Substitutions in a minibinder against a Microbacterium protein

The target is a Microbacterium polyketide cyclase / dehydrase and lipid transport protein.

Target sequence: MISTMDAVVDIDRPVDEVYRRWTDFDDLPDLLPSVERVERVDDDVTHWDARVGGLRRSFYATTVEEIPNQQISWTSDTGRQHNGIVMFTRLTSDRTRLELRLAWVPESFLERTGARLGIDRQIAERDLARFTQRVEDAPAIEPPVPW

Starting binder sequence: STEYFNRTLERLRNIAKAPGKTEKQVRKAVLFLVVLFWVATSMIKDPEERKEKRLEILEVLEIFIERYKENEGLRDWIEKAYNIRLEEIEEDEQ

This is the structural model for those sequences.
Amino acid sequence: MISTMDAVVDIDRPVDEVYRRWTDFDDLPDLLPSVERVERVDDDVTHWDARVGGLRRSFYATTVEEIPNQQISWTSDTGRQHNGIVMFTRLTSDRTRLELRLAWVPESFLERTGARLGIDRQIAERDLARFTQRVEDAPAIEPPVPW
Amino acid sequence: STEYFNRTLERLRNIAKAPGKTEKQVRKAVLFLVVLFWVATSMIKDPEERKEKRLEILEVLEIFIERYKENEGLRDWIEKAYNIRLEEIEEDEQ
């Protein structure tokens, strides 16, 4: 039995700006509180350290599709099946919908409860709210200054 | 959405049939079918529709298996992906 979660936020910034912030792995732990660290280990592979509701998770994620400004999908080849799609929809020139869908195989007894799934959803929603706030509060992304 | 699923699956089916794909490209396409299986179809509420969409994914995996049958390592890896998903379809019916 696989567990799933989906969350949606609308962000008052252009889609290319939202996409760039999502893919800036150096900043991602500041934007998504559940993410403690992300390291690129190959062109298509990252290593993640995350903490979700007291559960520490570490995994390798392989990016299997990346369409700039539209979507990223990934899977984990570890013993825990971590699979995801994030989709970016241009609602207007200055407004983006970000939809996150996750699927994983729960392996511990604790992870199989309905109460735990509610906690995971609440944490994901909190993380996306923080991401939204930080992206909207940042100055508009400008071309690099010459200096 | 059903439109995203259908468009993406059509693209992956075309990749399965196309010549000139590297092993890395084939592995990535198969992993995308795995992602569609776990992520996209698991959110379909109607169990009959969920099963139907999952079987469509398996049909594409079968095309990859036949296309790459002479590459034993790749074929075996794709067959493993296929069998894991087939088992989930059977368990979901329980």

All structures and binding effects described here came from computation, not measurement.

1. Lys28Asn replaced a lysine on binder helix 2 that formed a salt bridge with target Asp44, hydrogen-bonded to the Thr63 backbone and touched Val64. With it in place, the binder was predicted to bind far worse than the starting design, which remained the baseline. No reliable pose emerged. The short, neutral asparagine may have been unable to reach those partners.

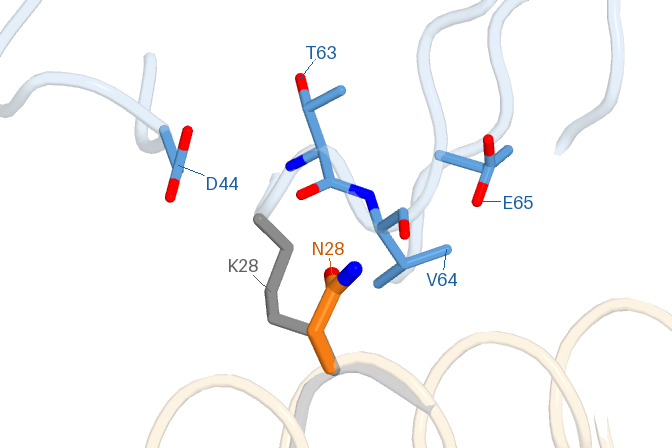
Lys28Asn laid onto the earlier pose, with the old side chain gray, the new one orange, and target Asp44, Thr63, Val64 and Glu65 blue. Each close-up shows one of several predicted models, with close polar atoms joined by dashes; some don't hold up in repeat predictions, and the text doesn't count them.

2. Arg11Thr and Ser42Asn changed an arginine paired with target Glu65 and a serine that grazed Ile2 and Thr4. Predicted affinity decreased relative to the baseline. The variant could not be placed with confidence. Losing the salt bridge may have mattered, but neither substitution was tested alone.

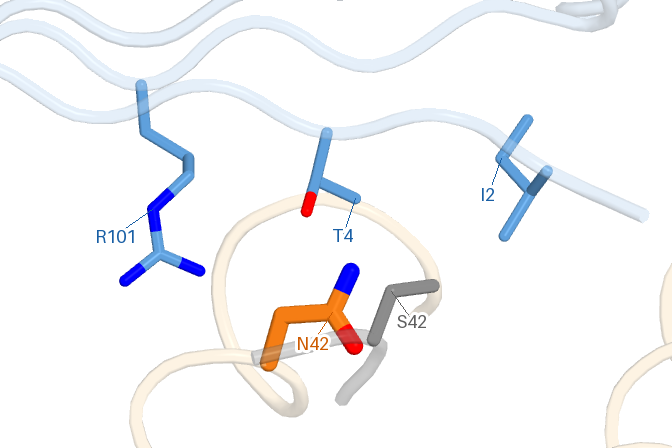
Ser42Asn beside target Ile2, Thr4 and Arg101.

3. Val34Leu enlarged a helix 2 residue that lightly touched target Thr75 and Asn83. Taken alone, it was predicted to bind about as tightly as the baseline and was not kept. Leucine only brushed target Thr78, suggesting a peripheral position.

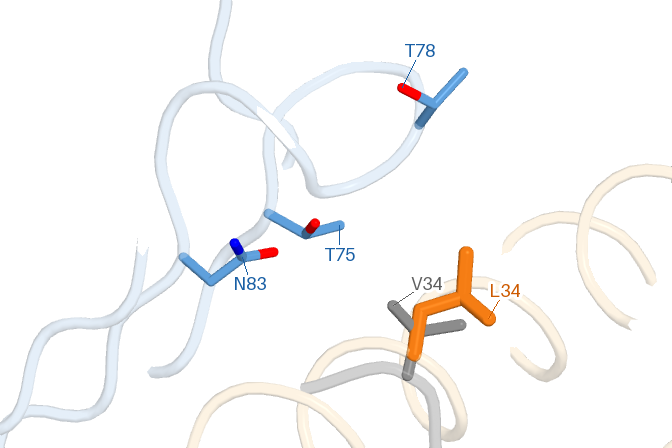
Val34Leu beside target Thr75, Thr78 and Asn83.

4. Phe32His and Val35Phe changed two helix 2 residues, the first lying against target Val64 and Glu65, the second against Val64, Thr75 and Ile85. Carrying both, the binder was predicted to bind better and became the baseline. His32 kept the same neighbors, while Phe35 covered target Val64, Ser73, Gly84 and Ile85 and made a backbone hydrogen bond to Thr75. Binder Lys24 also gained a salt bridge with target Asp42. The ring at 35 plausibly covered the strands more fully, though the gain belongs to the pair.

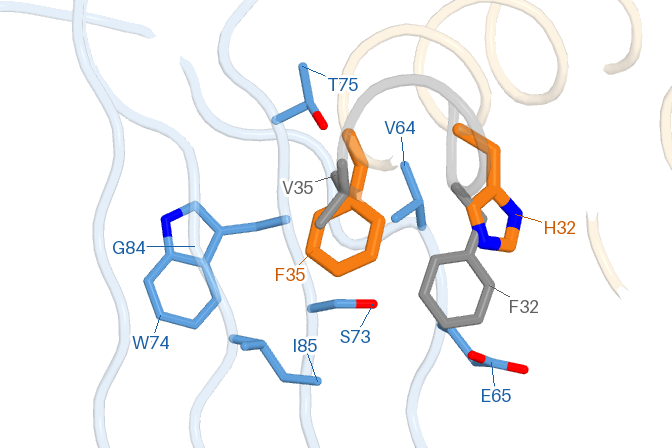
Phe32His and Val35Phe beside target Val64, Glu65, Ser73, Thr75, Gly84 and Ile85.

5. His32Ile and Met43Asp replaced a histidine touching target Val64 and Glu65 and a methionine resting on Arg101. Under these substitutions, the modelled interaction was strongly disfavored. Ile32 lost target Glu65, and backbone hydrogen bonds to Thr75 disappeared. Asp43 formed a salt bridge with target Arg101, which apparently could not compensate.

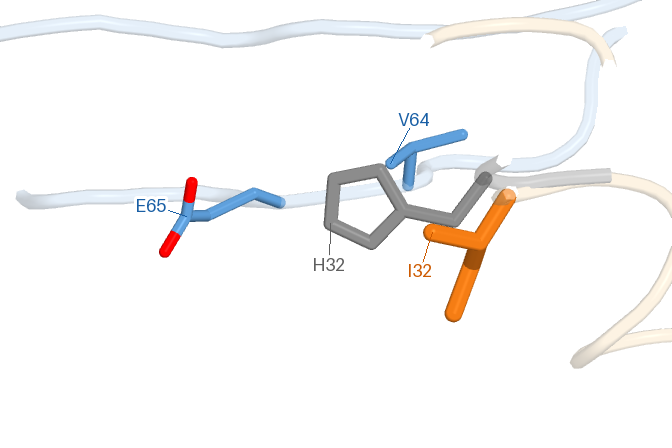
His32Ile beside target Val64 and Glu65.

6. Phe35Asp and Trp77Lys changed the ring covering target Val64, Ser73, Gly84 and Ile85, and a helix 4 tryptophan that just reached target Asp77. With both in place, predicted binding was far worse. No dependable pose was found. Putting a charge on a largely nonpolar patch was a likely cost, although losing the tryptophan may have contributed.

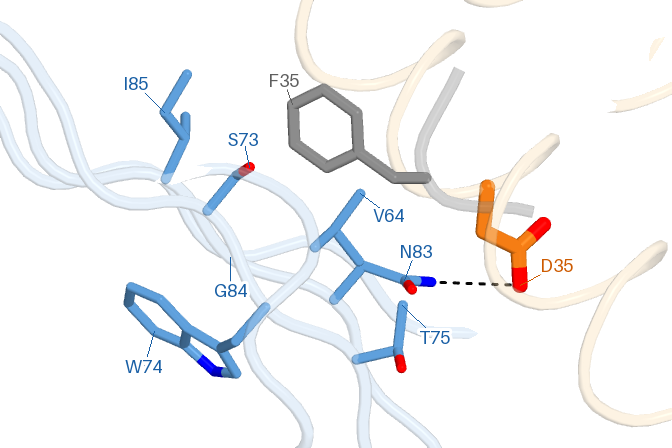
Phe35Asp beside target Val64, Ser73, Gly84 and Ile85.

7. Lys24Leu and Arg54Lys altered the lysine paired with target Asp42 and a helix 3 arginine that skimmed Ile2. Computed affinity fell sharply relative to the baseline. The binder's placement was uncertain. Leucine cannot form a salt bridge, a possible cause that this double change did not isolate.

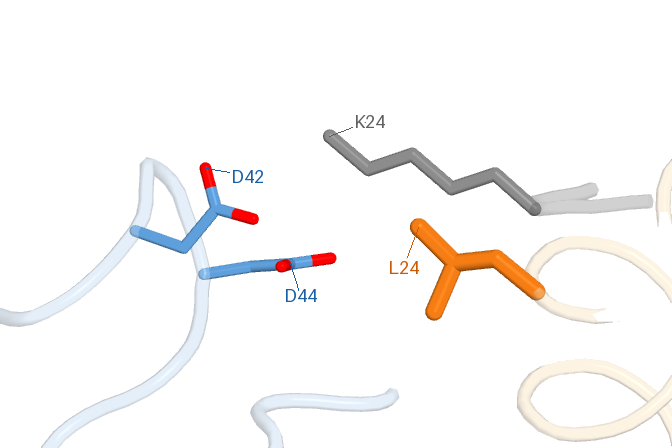
Lys24Leu beside target Asp42 and Asp44.

8. Trp38Met replaced a helix 2 tryptophan that touched target Ile2, Gly79, Asn83 and Val105 and hydrogen-bonded to the Gly79 backbone. On its own, it was predicted to tighten binding greatly, and the variant became the baseline. Met38 lay against target Ile2, Asn83, Ala103 and Trp104, and binder Phe37 now met target Ile2. The flexible methionine probably fitted against the strands better than the bulky ring, outweighing the lost hydrogen bond.

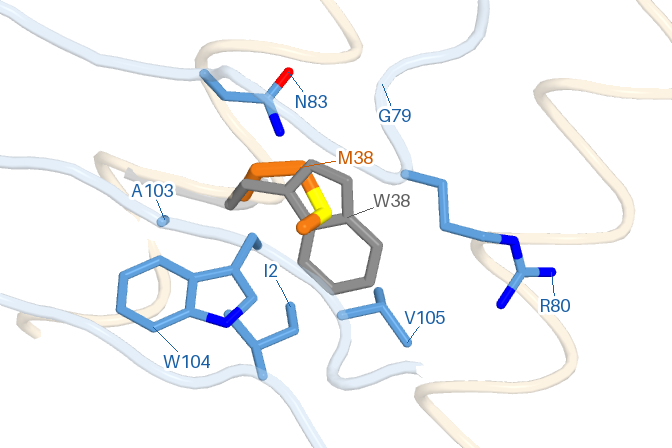
Trp38Met beside target Ile2, Gly79, Asn83, Ala103, Trp104 and Val105.

9. Phe35Ile and Glu88Asp changed the ring over target Val64, Ser73, Thr75, Gly84 and Ile85, and a helix 4 glutamate that hydrogen-bonded to the target's Met1 backbone and touched Ile2. Carrying both, the binder was expected to bind far worse. The pose shifted: Ile35 traded target Gly84 and Ile85 for Asn83, and Asp88 bonded to the target's Ile2 backbone. Hydrophobicity without the ring's reach may be insufficient at 35.

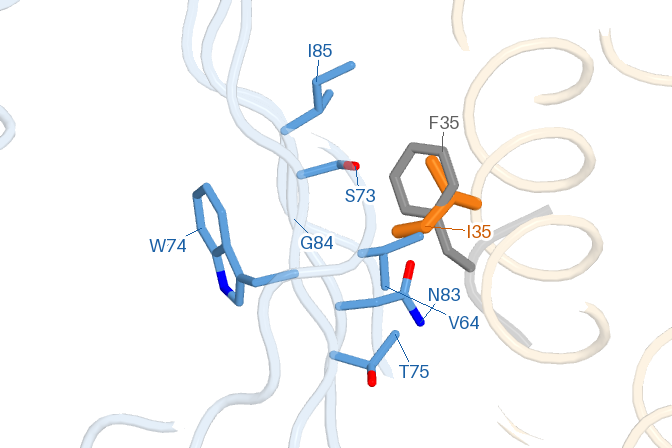
Phe35Ile beside target Val64, Ser73, Thr75, Asn83, Gly84 and Ile85.

10. Leu31Lys replaced a helix 2 leucine that touched target Thr62 and Thr75, with a backbone hydrogen bond to the latter. The predicted interaction was essentially unaffected, and leucine stayed. Lys31 hydrogen-bonded to target Thr62 and touched Thr75 and Asp77. Its long hydrocarbon stem probably stood in for leucine.

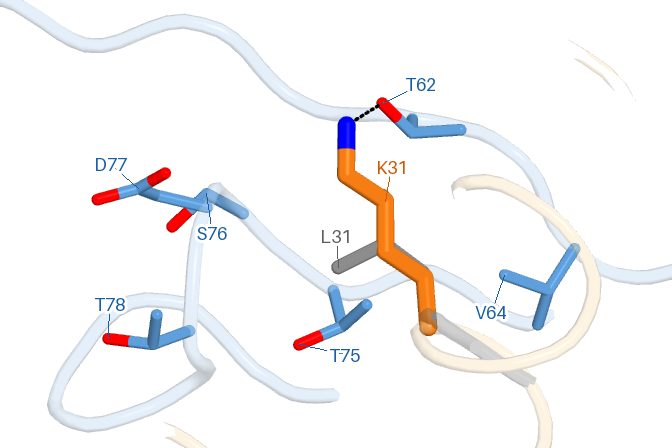
Leu31Lys beside target Thr62, Thr75 and Asp77.

11. Glu88Tyr replaced the glutamate that bonded to the target's Met1 backbone and touched Ile2. With it in place, the binder was modelled as binding worse. Tyr88 lay against target Ile2 and Val105 without that hydrogen bond, and binder Phe35 lost target Gly84. Added bulk seemed a poor exchange for the polar contact.

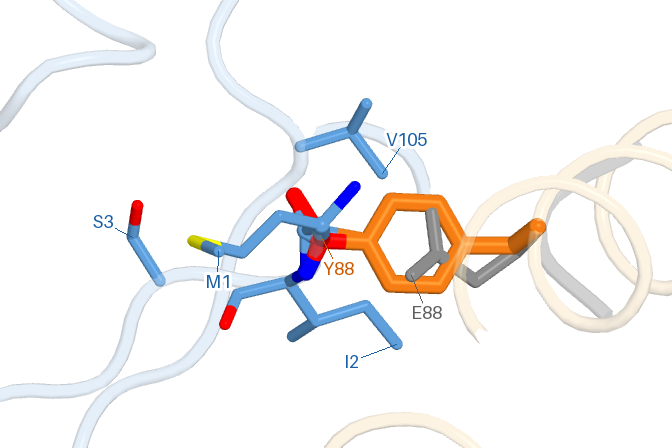
Glu88Tyr beside target Met1, Ile2 and Val105.

12. Tyr4Ile and Lys28His changed a helix 1 tyrosine hydrogen-bonded to target Glu65 and the lysine that paired with Asp44 and touched Val64. Predicted affinity roughly matched the baseline, which was retained. Ile4 made no lasting contact, while His28 kept target Val64 and bonded to the Thr63 backbone. Binder Arg85 gained a hydrogen bond to target Gly79, and binder Glu91 a salt bridge with target Arg112. These may have offset the losses, so the Asp44 salt bridge appeared replaceable.

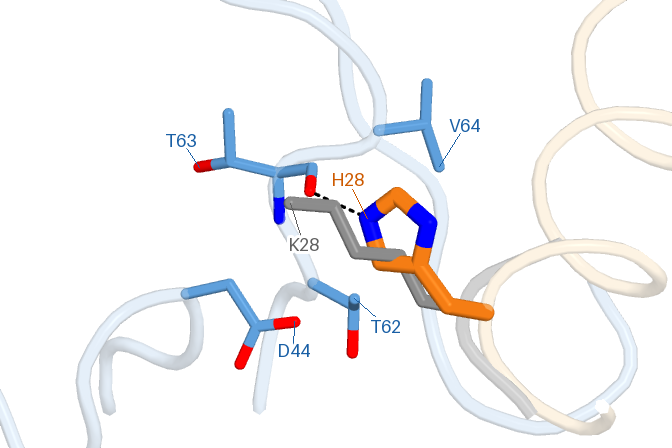
Lys28His beside target Asp44, Thr63 and Val64.

13. Phe37Val and Met43Phe changed helix 2 residues resting on target Ile2 and Arg101, respectively. Taken together, they were predicted to tighten binding and entered the baseline. Val37 had no stable target contact, but Phe43 spanned target Thr4, Asp6 and Arg101. Binder Glu88 also gained a salt bridge with target Arg80 and contact with Val105. Broader coverage at 43 plausibly helped, though its share was not isolated.

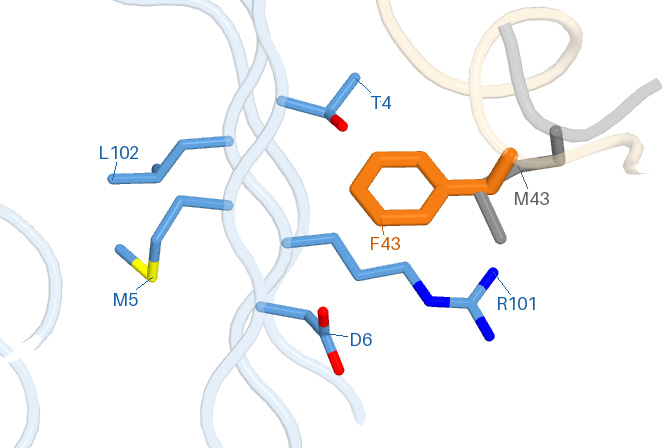
Met43Phe beside target Thr4, Asp6 and Arg101.

14. Val39His replaced a small helix 2 residue seated on target Asn83 and Gly84. Carrying it, the binder was predicted to bind far worse. His39 hydrogen-bonded to both residues' backbones and reached target Arg101, Leu102 and Ala103, while binder Phe43, Arg85 and Asp92 each lost an interaction. The new contacts do not explain the drop; crowding or burial of a polar ring might.

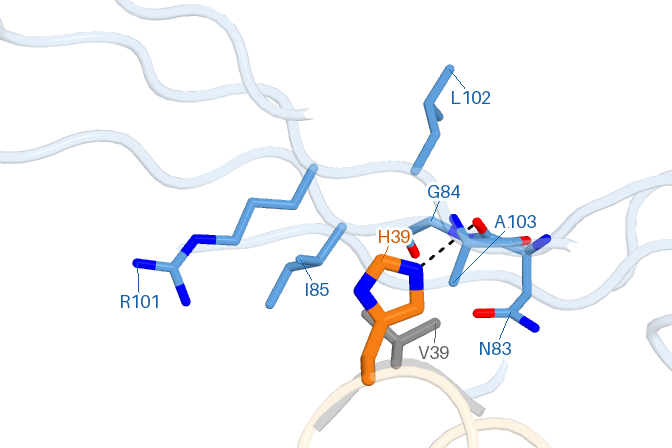
Val39His beside target Asn83, Gly84, Arg101, Leu102 and Ala103.

15. Phe35Glu and Phe43Leu replaced two rings, one over target Val64, Ser73, Gly84 and Ile85, the other over Thr4, Asp6 and Arg101. Under this pair, the computed interaction was heavily disfavored. Glu35 kept only target Val64 and Ser73, and Leu43 only target Arg101. Reduced coverage and a partly buried charge were plausible causes.

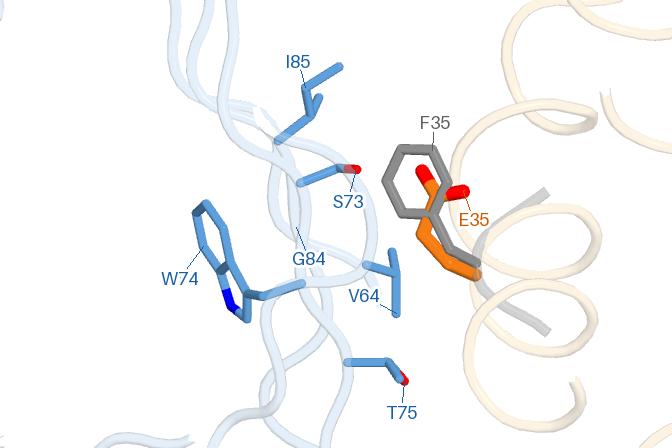
Phe35Glu beside target Val64, Ser73, Gly84 and Ile85.

16. Leu31His replaced the leucine now touching target Thr62, Thr75 and Asp77. With it in place, predicted binding was worse. His31 hydrogen-bonded to target Thr75 and kept the other neighbors, but binder Lys24 lost its salt bridge and Phe35 its contact with target Gly84. The rigid ring may have nudged the helix in a way leucine and lysine did not.

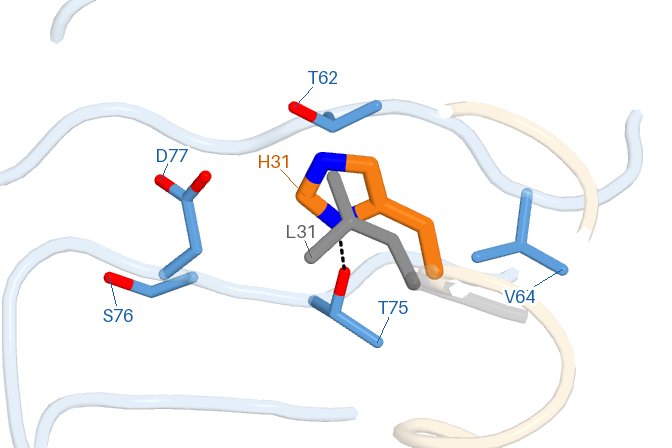
Leu31His beside target Thr62, Thr75 and Asp77.

17. Val34Thr and Glu88Lys changed a valine that grazed target Thr75 and Gly79 and the glutamate that paired with Arg80 and touched Val105. Predicted affinity decreased relative to the baseline. Thr34 settled on target Thr75, Lys88 kept only target Val105, and binder Asp92 lost its hydrogen bond to target Ile2. Reversing the charge near target Arg80 was a likely cost.

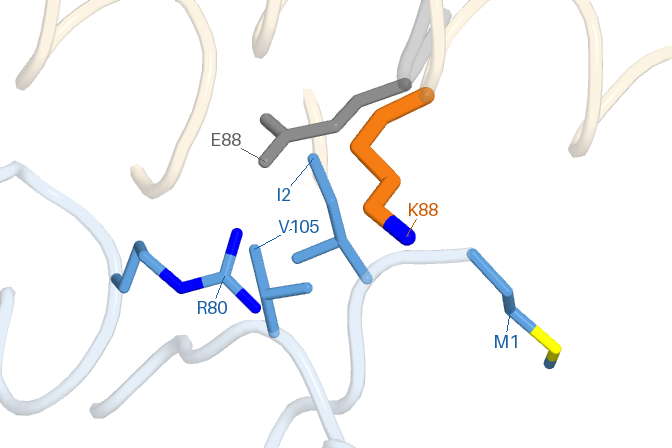
Glu88Lys beside target Met1, Ile2, Arg80 and Val105.

The best design was that of trial 13, carrying Phe32His, Val35Phe, Phe37Val, Trp38Met and Met43Phe. It was predicted to bind far better than the start, with a confidently modelled interface.

Final binder sequence: STEYFNRTLERLRNIAKAPGKTEKQVRKAVLHLVFLVMVATSFIKDPEERKEKRLEILEVLEIFIERYKENEGLRDWIEKAYNIRLEEIEEDEQ

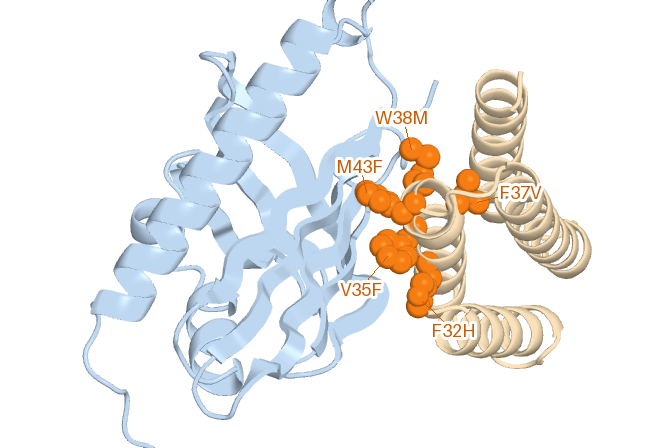
The final complex, with the target pale blue, the binder pale orange and side chains that differ from the start as orange spheres.

The predictions favor a binder whose helix 2 lays well-fitted, mostly nonpolar side chains across the target's strands. That means phenylalanine at 35 over target Val64, Gly84 and Ile85, flexible methionine at 38 by Ile2 and Trp104, small valine at 39 on Asn83 and Gly84, and phenylalanine at 43 over Thr4, Asp6 and Arg101. Among the retained substitutions, only Trp38Met was tested alone. Position 31 accepted leucine or lysine, and histidine served at 32.

Around this core, the predictions favor complementary charges: binder Lys24 and Lys28 facing target Asp42 and Asp44, and binder Glu88 facing target Arg80, although histidine at 28 was tolerated alongside Tyr4Ile. They disfavor asparagine at 28, histidine at 31 or 39, and tyrosine at 88. On the evidence of paired substitutions, they also disfavor acidic or smaller residues at 35 and 43, leucine at 24 and lysine at 88. An added hydrogen bond or salt bridge did not by itself raise predicted affinity, so preserving the fit of the helix appears to matter more.